The starting design is a 74-residue minibinder with three helices, set against a LysM peptidoglycan-binding domain-containing protein from Terriglobus, or possibly one domain of it. Every structure and outcome here is computed, and nothing has been measured.

Target sequence: MADQAALEQKYAKVGQVLTGFSDVGSKMDGIFMNGDKLVLKCEVPSKVVVNRVWDTIKQVDPSYSDFEIQMAQTGPDEQPYTIKHGDTLSAICQRFYGNANKYPQVAQANHADANNIPVGTTIQLPVLS

Starting binder: QEFYALPLSEEERNEIENYVRGRDNRLHELMDRLERRLSGYSPEEREEFLNRIYVFVFRLQRRYHEEQRRRQQQ

Here is the predicted structure of the unmutated complex.
């Protein structure tokens, strides 16, 4: 019999990642056991965030046989993001893709200068593979 | 170090409760503030503290989900 407390501890990083996207609309809605699996029910704003969450789950346990995620995508596939003070495009890419080196592709997709995007500009984070 | 295994303030717990009950979606603001308080600790200590906070969040999520389910059955 799976221990719910141990599974919650094992997958806490998934909750951390989801909460870290609350500013763009991510939200945890519930957590419960279904048989031997911990189930996390959530809303995510884009396919970009869906992919980031899946990457996190696989990093916790590539088999994830003891975990189920029920994500409701509430918005478009690409992720709108409004540049805030102190942002860099590489840090944004580390956050949304787990890979800072995606920043040239994001800059190109937005027809933007990677080194100078004004605060308050809304860019579109594309789905990248 | 031991205080991070120990209680959040009453206000901080209320912020988590508000998030869990769907009253706001601002838990990340609390977590940013807590993380700044941890700046003098090792990366491992900070990760352990954050892990404990999210385990607490999960427990409240579970309780609230169960409460909602029971009310729907009434």
């Amino acid at each position: 019999m799976a221990d719910q407390a141990a599974l919650e501890q094992k997958y806490a990083k998934v909750g951390q990642v989801l909460t870290g996207f609350s500013d763009v609309g991510s939200k945890m809605d519930g957590i419960f056991m279904n048989g031997d699996k911990l189930v996390l029910k959530c809303e995510v704003p884009s396919k970009v965030v869906v992919n980031r969450v899946w990457d996190t789950i696989k990093q916790v346990d590539p088999s994830y046989s003891d975990f189920e995620i029920q994500m409701a995508q509430t918005g478009p596939d690409e992720q709108p993001y409004t540049i805030k003070h102190g942002d860099t495009l590489s840090a944004i890419c580390q956050r949304f893709y787990g890979n800072a080196n995606k920043y040239p592709q994001v800059a190109q997709a937005n027809h933007a200068d990677a080194n100078n995007i004004p605060v308050g500009t809304t860019i579109q984070l594309p789905v990248l593979s | 170090q031991e205080f991070y295994a120990l209680p959040l303030s009453e206000e901080e717990r209320n912020e988590i409760e508000n998030y869990v009950r769907g009253r706001d979606n601002r838990l990340h603001e609390l977590m940013d503030r807590l993380e700044r308080r941890l700046s003098g600790y090792s990366p491992e200590e900070r990760e352990e503290f954050l892990n404990r906070i999210y385990v607490f969040v999960f427990r409240l999520q579970r309780r609230y989900h169960e409460e909602q389910r029971r009310r729907q059955q009434q």

The binder's third helix lies along a target helix and the neighboring strands. At its center, binder F58 nestles among target E8, Y11, A12, G15, M28 and I31, while binder Y54 covers target G15, Q16 and T19, and binder R62 forms a salt bridge with target E8. In a second patch, binder Y19, N25, L27 and H28 meet the target stretch from T19 to M28, partly through hydrogen bonds to its backbone. Each variant is made from the best design so far, the incumbent, and compared with it.

S9->T + L50->M + H65->R ranks far worse. Binder S9 sits in a loop with no steady target contact, L50 only grazes target Q16, and H65 rests on target F32. The variant has no reliable binding pose. Replacing a ring with a long, charged side chain may spoil the F32 contact, but the three mutations cannot be separated.

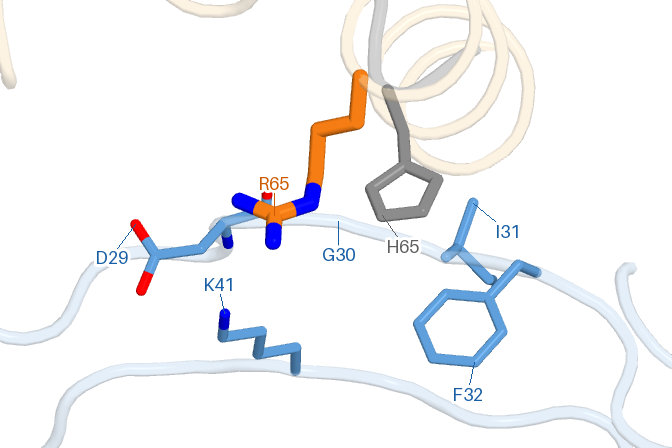
H65->R overlaid on the earlier pose near target G30, I31 and F32, with the old side chain gray, the new one orange and target residues blue. These views use one predicted model apiece and draw its polar contacts as dashes; a bond that most other predictions lack is treated as absent in the text.

With N51->D, computed binding goes down. On helix 3, the amide of binder N51 donates a hydrogen bond to the backbone of target Q9. Aspartate has a similar shape but cannot donate that bond, which may be why the pose becomes uncertain in this setting.

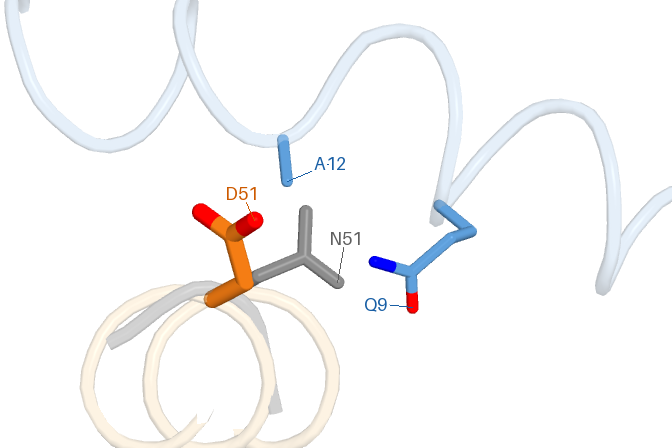
N51->D beside target Q9 and A12.

E47->V is predicted to destabilize the complex greatly. Binder E47, on helix 3, only brushes target K13 and Q16, yet the valine variant cannot be placed with confidence. Valine removes a negative charge near the lysine and is a poorer helix former, and either could matter.

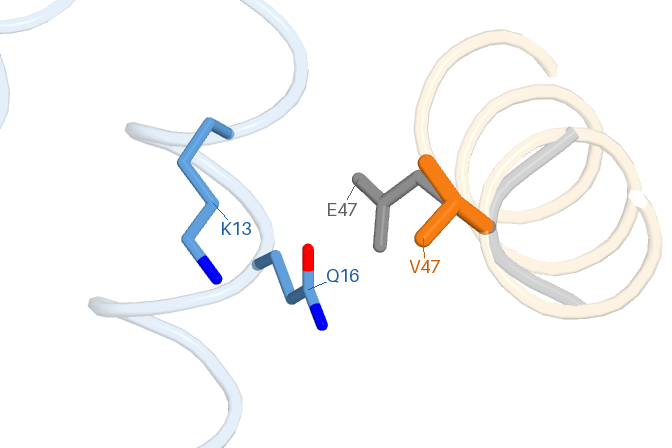
E47->V facing target K13 and Q16.

E47->H also ranks far worse, again without a dependable pose. Two quite different replacements share the loss of the acid, which suggests that attraction to target K13 counts for more than the light contact implies.

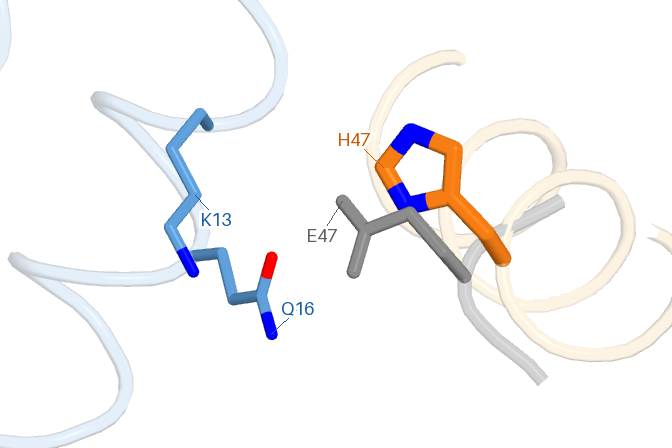
E47->H with target K13 and Q16.

V55->A + F58->N + R62->M is expected to hurt badly. Along binder helix 3, it shortens the side chain against target Q9, puts a small polar amide in place of the central ring, and removes the charge that pairs with target E8. No convincing pose remains, and any of these losses could contribute.

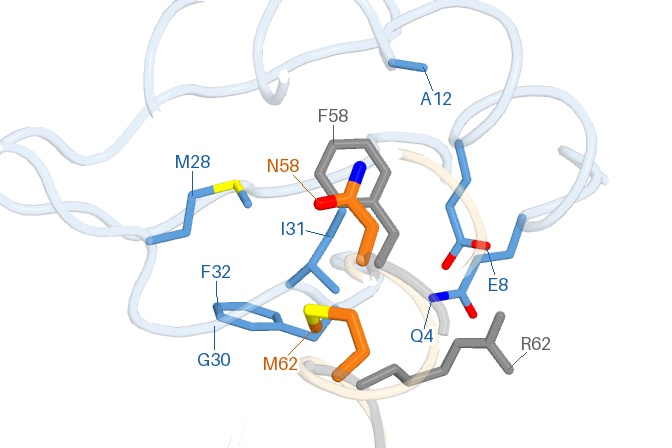
F58->N and R62->M overlaid on the earlier pose, with target Q4, E8, A12, M28 and I31.

For N51->Q + V55->A + R59->E, computed binding drops sharply. Glutamine lengthens the binder side chain that bonds to the backbone of target Q9, and alanine trims the one lying against that same residue. Binder R59 is at the fringe of target E8, where a glutamate could be repelled. With the variant's placement unresolved, these remain possibilities.

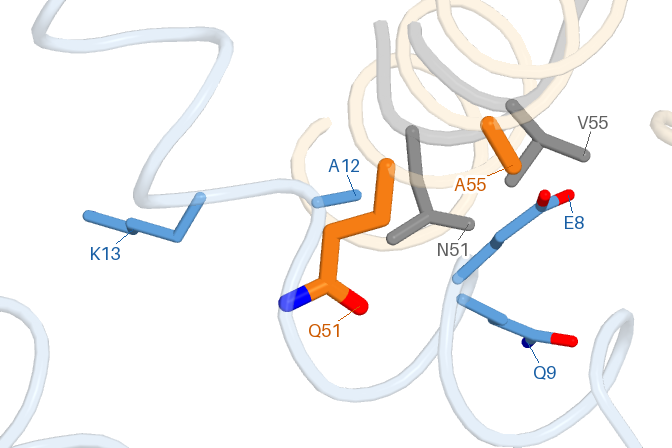
V55->A and N51->Q near target E8, Q9, A12 and K13.

N25->S ranks far worse. From a binder loop, N25 fits against target S22 and K27 and hydrogen-bonds to the backbone of target S22 and S26. Serine is polar too, but probably too short to span the same partners, and the prediction settles on no clear pose.

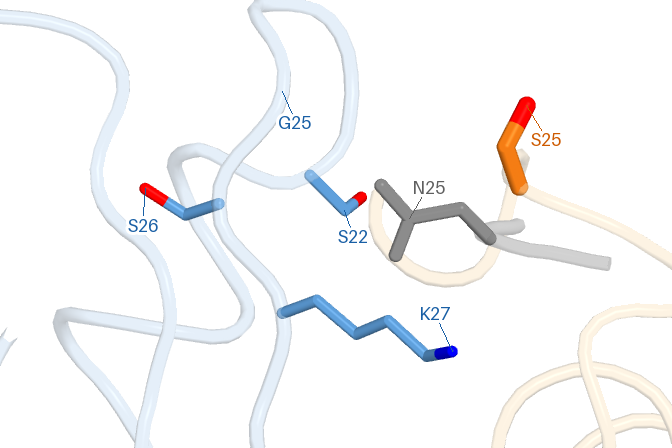
N25->S against target S22, G25, S26 and K27.

D24->E + H28->N + F58->N is predicted to be strongly destabilizing. Binder D24, in the loop, hardly reaches target K27, whereas H28 on helix 2 leans on target S22 and D23, and F58 fills the central hydrophobic patch. The new pose is uncertain. Loss of the phenyl ring is a plausible cause, though it is not tested alone.

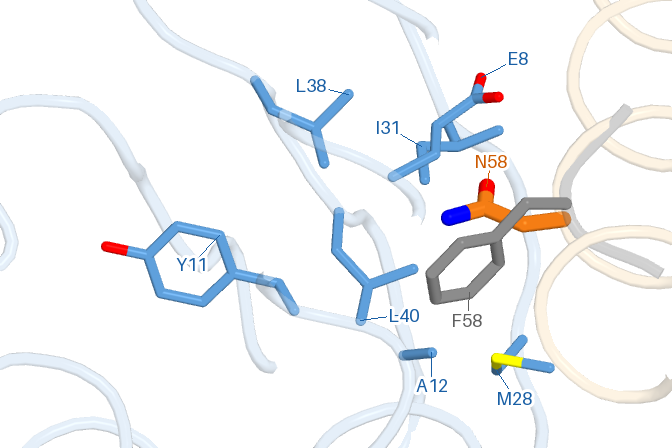
F58->N overlaid on the earlier pose among target Y11, A12, M28 and I31.

Computed binding falls steeply with Y19->F + N25->D + R62->T. On binder helix 1, Y19 loses the hydroxyl that bonds to the backbone of target M28. Binder N25 loses its donor group beside the target loop, and R62 its charge opposite target E8. Each mutation removes polar chemistry that the incumbent uses, and together they leave no trustworthy pose.

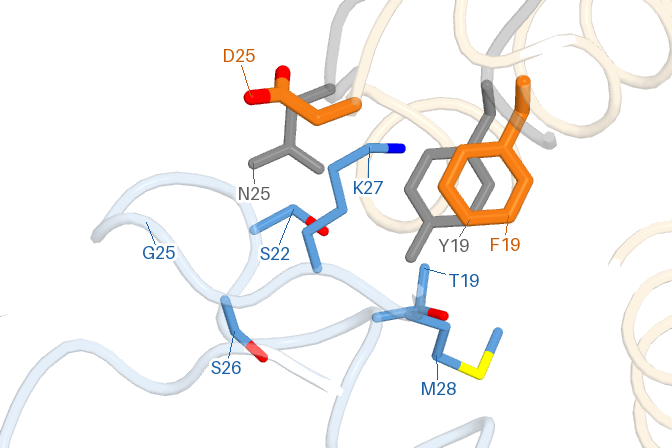
N25->D and Y19->F overlaid on the earlier pose, with target S22, S26, K27 and M28.

H28->M + L50->I + F58->M ranks far worse. The mutations change the binder side chains facing target S22 and D23, the edge of target Q16, and the central patch. All the replacements are hydrophobic, yet the binder no longer docks convincingly, so nonpolar character alone seems insufficient across these positions. The starting design is still the incumbent.

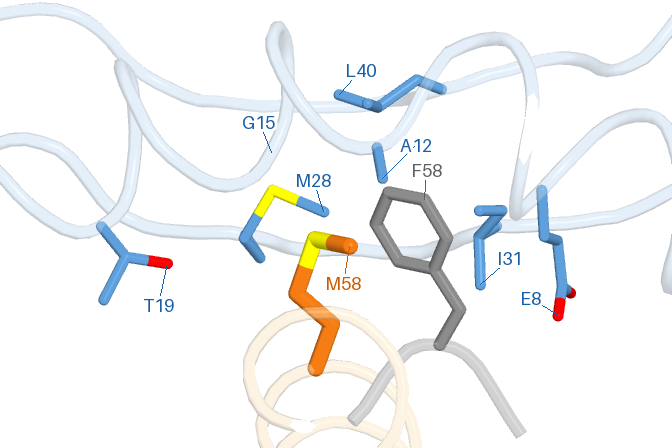
F58->M among target E8, A12, G15, M28 and I31.

Y54->M ranks far better and becomes the incumbent. On helix 3, methionine keeps the tyrosine's contacts with target G15, Q16 and T19 and adds target A12. Binder N51 now also meets target A12 and hydrogen-bonds to target Q16, while binder Y19 shifts its packing from target M28 to T19. A likely reading is that a slim, flexible side chain fits the shallow surface around an alanine and a glycine better than a rigid ring does, letting its neighbors settle in.

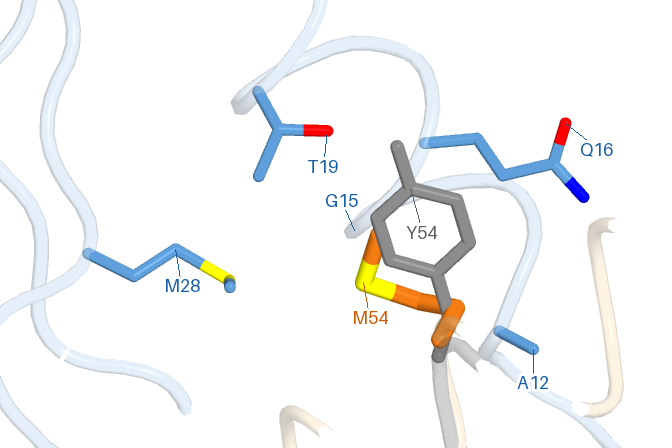
Y54->M against target A12, G15, Q16 and T19.

L50->M leaves computed binding about the same and is not kept. Either binder side chain merely skims target Q16. Elsewhere, binder Y19 regains its packing with target M28, while binder E47 loses a salt bridge to target K13 that the incumbent has. The two shifts may offset each other.

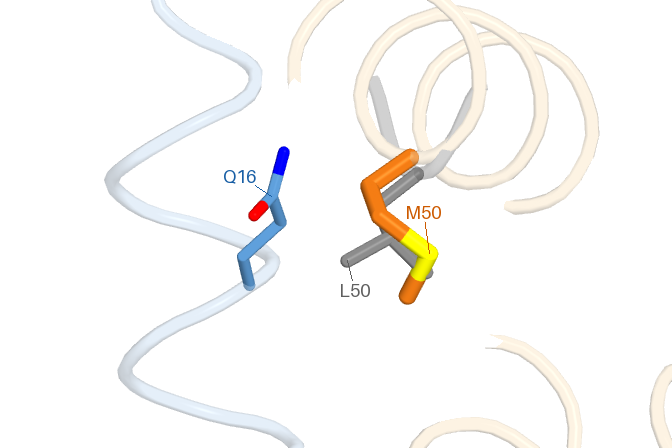
L50->M next to target Q16.

E47->K + N51->S + V57->W is expected to hurt a great deal. In the incumbent, binder E47 pairs with target K13, and both E47 and N51 hydrogen-bond to target Q16. Lysine would set like charges together, serine has less reach, and tryptophan adds bulk where binder V57 just touches target M28. No reliable pose emerges to show which matters most.

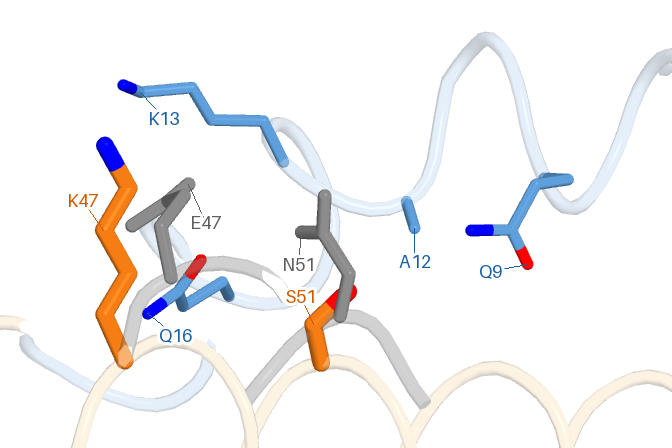
N51->S and E47->K facing target Q9, A12, K13 and Q16.

M54->Y + Q61->A + H65->W ranks far worse. The restored binder tyrosine hydrogen-bonds to target T19 but gives up target A12, and binder N51 loses its hold on target A12 and Q16. Alanine at binder position 61 drops the hydrogen bond and most of the packing with target M28. Binder W65 leaves target F32 for M28, D29 and G30, bonding to the D29 backbone, and binder Y19 loses its backbone bond to target K27. New hydrogen bonds evidently do not guarantee a better rank. The return to tyrosine probably explains part of the drop, given its earlier comparison with methionine.

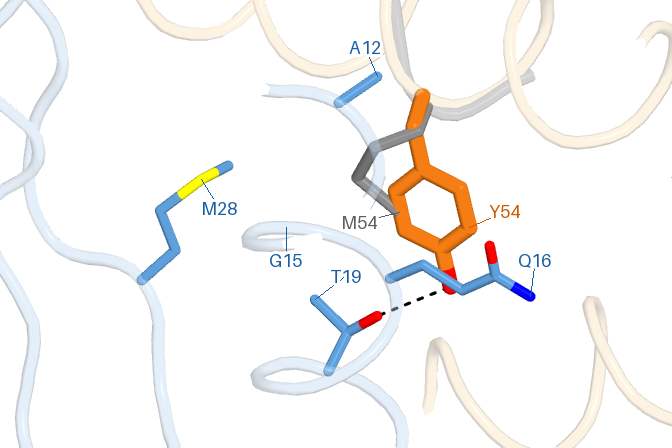
M54->Y with target A12, G15, Q16 and T19.

L27->M is predicted to stabilize the complex, and it joins M54 in the incumbent. At the start of binder helix 2, methionine still lies against target T19, and its backbone now hydrogen-bonds to target S22. Binder H28 gains a backbone-to-backbone bond with target T19, and binder Y19 again meets target M28. Since the new bonds use the binder's main chain, the benefit may come from how this segment is seated.

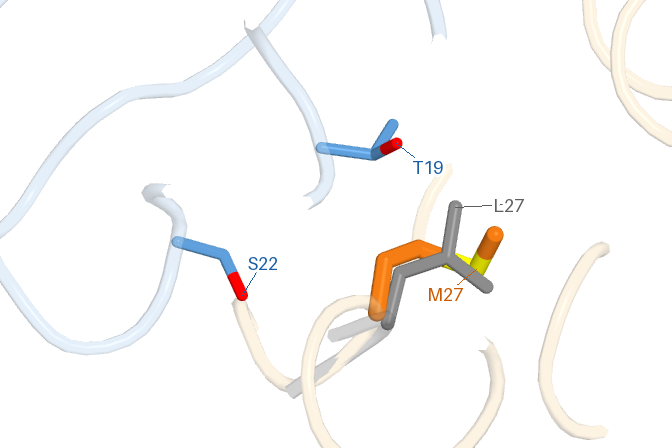
L27->M beside target T19 and S22.

With L50->R + F58->D + R59->N, computed binding goes far down. Binder L50 and R59 are peripheral, near target Q16 and E8 respectively. Aspartate in place of binder F58, however, would bring a negative charge against target M28 and I31 and close to the acidic E8. That is the likeliest reason the pose becomes uncertain, although the other mutations may contribute.

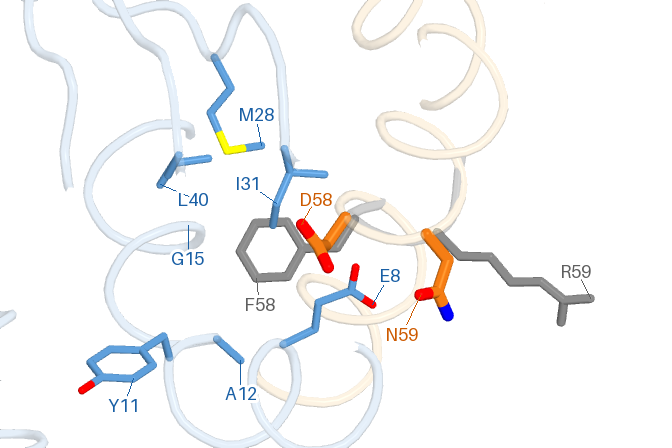
F58->D and R59->N overlaid on the earlier pose near target E8, A12, M28 and I31.

M27->H ranks far worse. Histidine keeps both the packing with target T19 and the backbone bond to target S22, so its own contacts do not explain the result. Around it, binder Y19 and N25 lose contacts with target K27, and binder H28 loses its backbone bond with target T19. New bonds from binder H28 and Q61 to the backbone of target G20 and D29, respectively, apparently do not compensate.

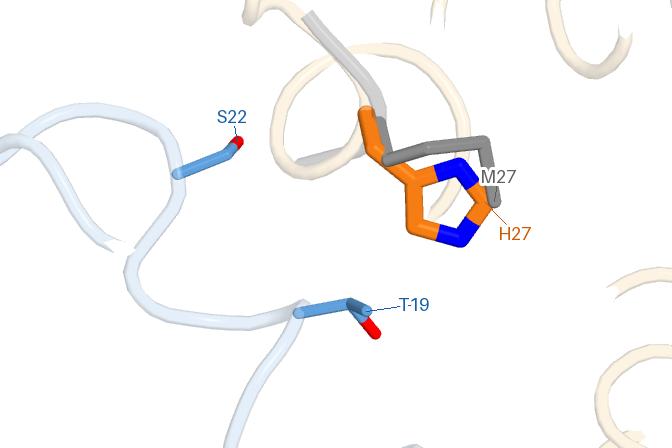
M27->H near target T19 and S22.

N25->S, now made alongside M27 and M54, is predicted to destabilize the complex severely. Serine only brushes target S22 and D23, giving up the asparagine's hydrogen bonds to target S22 and S26 and its packing with K27. Binder H28 also loses contacts with target S22, and binder Y19 its backbone bond to target K27. The asparagine thus appears to hold the surrounding patch in place.

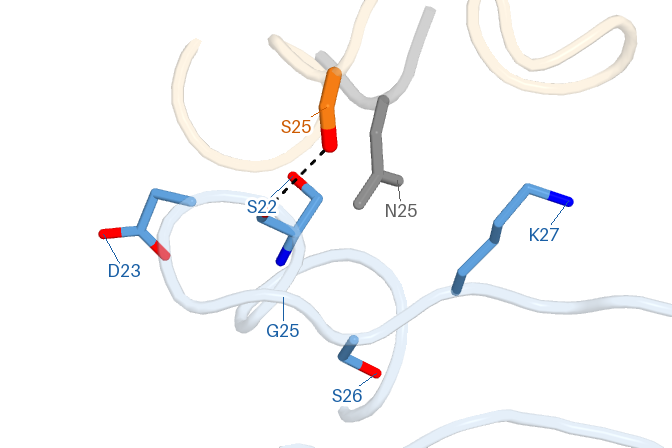
N25->S with target S22, D23, S26 and K27.

E35->R + N51->D + Q61->L ranks better, and all three mutations are kept. On binder helix 2, R35 just reaches target Q16, where the glutamate had no steady contact. Binder D51 retains the contact with target A12 and the hydrogen bond to Q16, and adds a salt bridge to target K13. Binder L61 extends the packing at target M28 and G30 to I31, a natural fit for a nonpolar side chain. No single mutation can take the credit. Recall that N51->D alone ranks worse in the starting design, where the amide bonds to the backbone of target Q9. With M54 present, this position engages target Q16 and may accommodate an acid more readily.

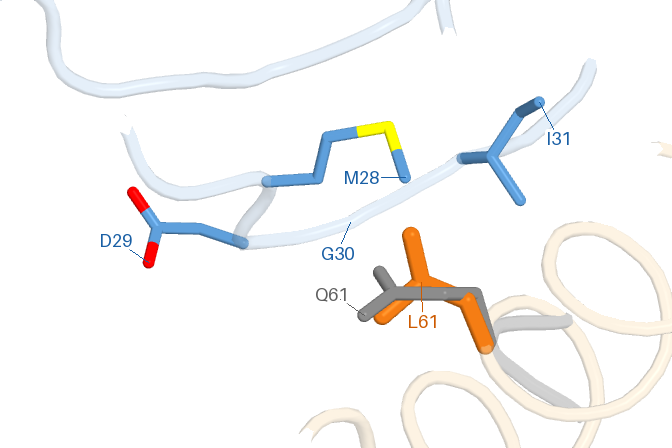
Q61->L against target M28, D29, G30 and I31.

This variant is the best design overall and ranks far better than the start, with a confidently predicted interface. It carries L27->M + E35->R + N51->D + Y54->M + Q61->L.

Final binder: QEFYALPLSEEERNEIENYVRGRDNRMHELMDRLRRRLSGYSPEEREEFLDRIMVFVFRLLRRYHEEQRRRQQQ

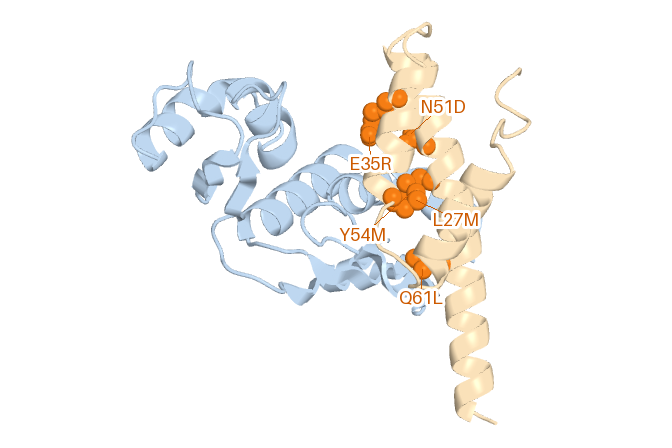
The whole final complex, with the target pale blue, the binder pale orange and the side chains that differ from the start as orange spheres.

Against this target, the predictions favor a hydrophobic stripe on binder helix 3: a flexible methionine at 54 over target A12 and G15, and a phenylalanine at 58 between the target's helix and its M28 and I31, with leucine fitting alongside at 61. The evidence is most direct for M54, since positions 58 and 61 change only in combinations. Complementary charges flank the stripe, with binder E47 and, in the final context, D51 facing target K13, and binder R62 facing target E8. In the second patch, the predictions favor asparagine at binder position 25 and methionine at 27, while binder Y19 and H28 supply further bonds to the target backbone. They disfavor tyrosine at 54, histidine at 27, serine at 25, loss of the acid at 47, and every tested combination that removes the ring at 58.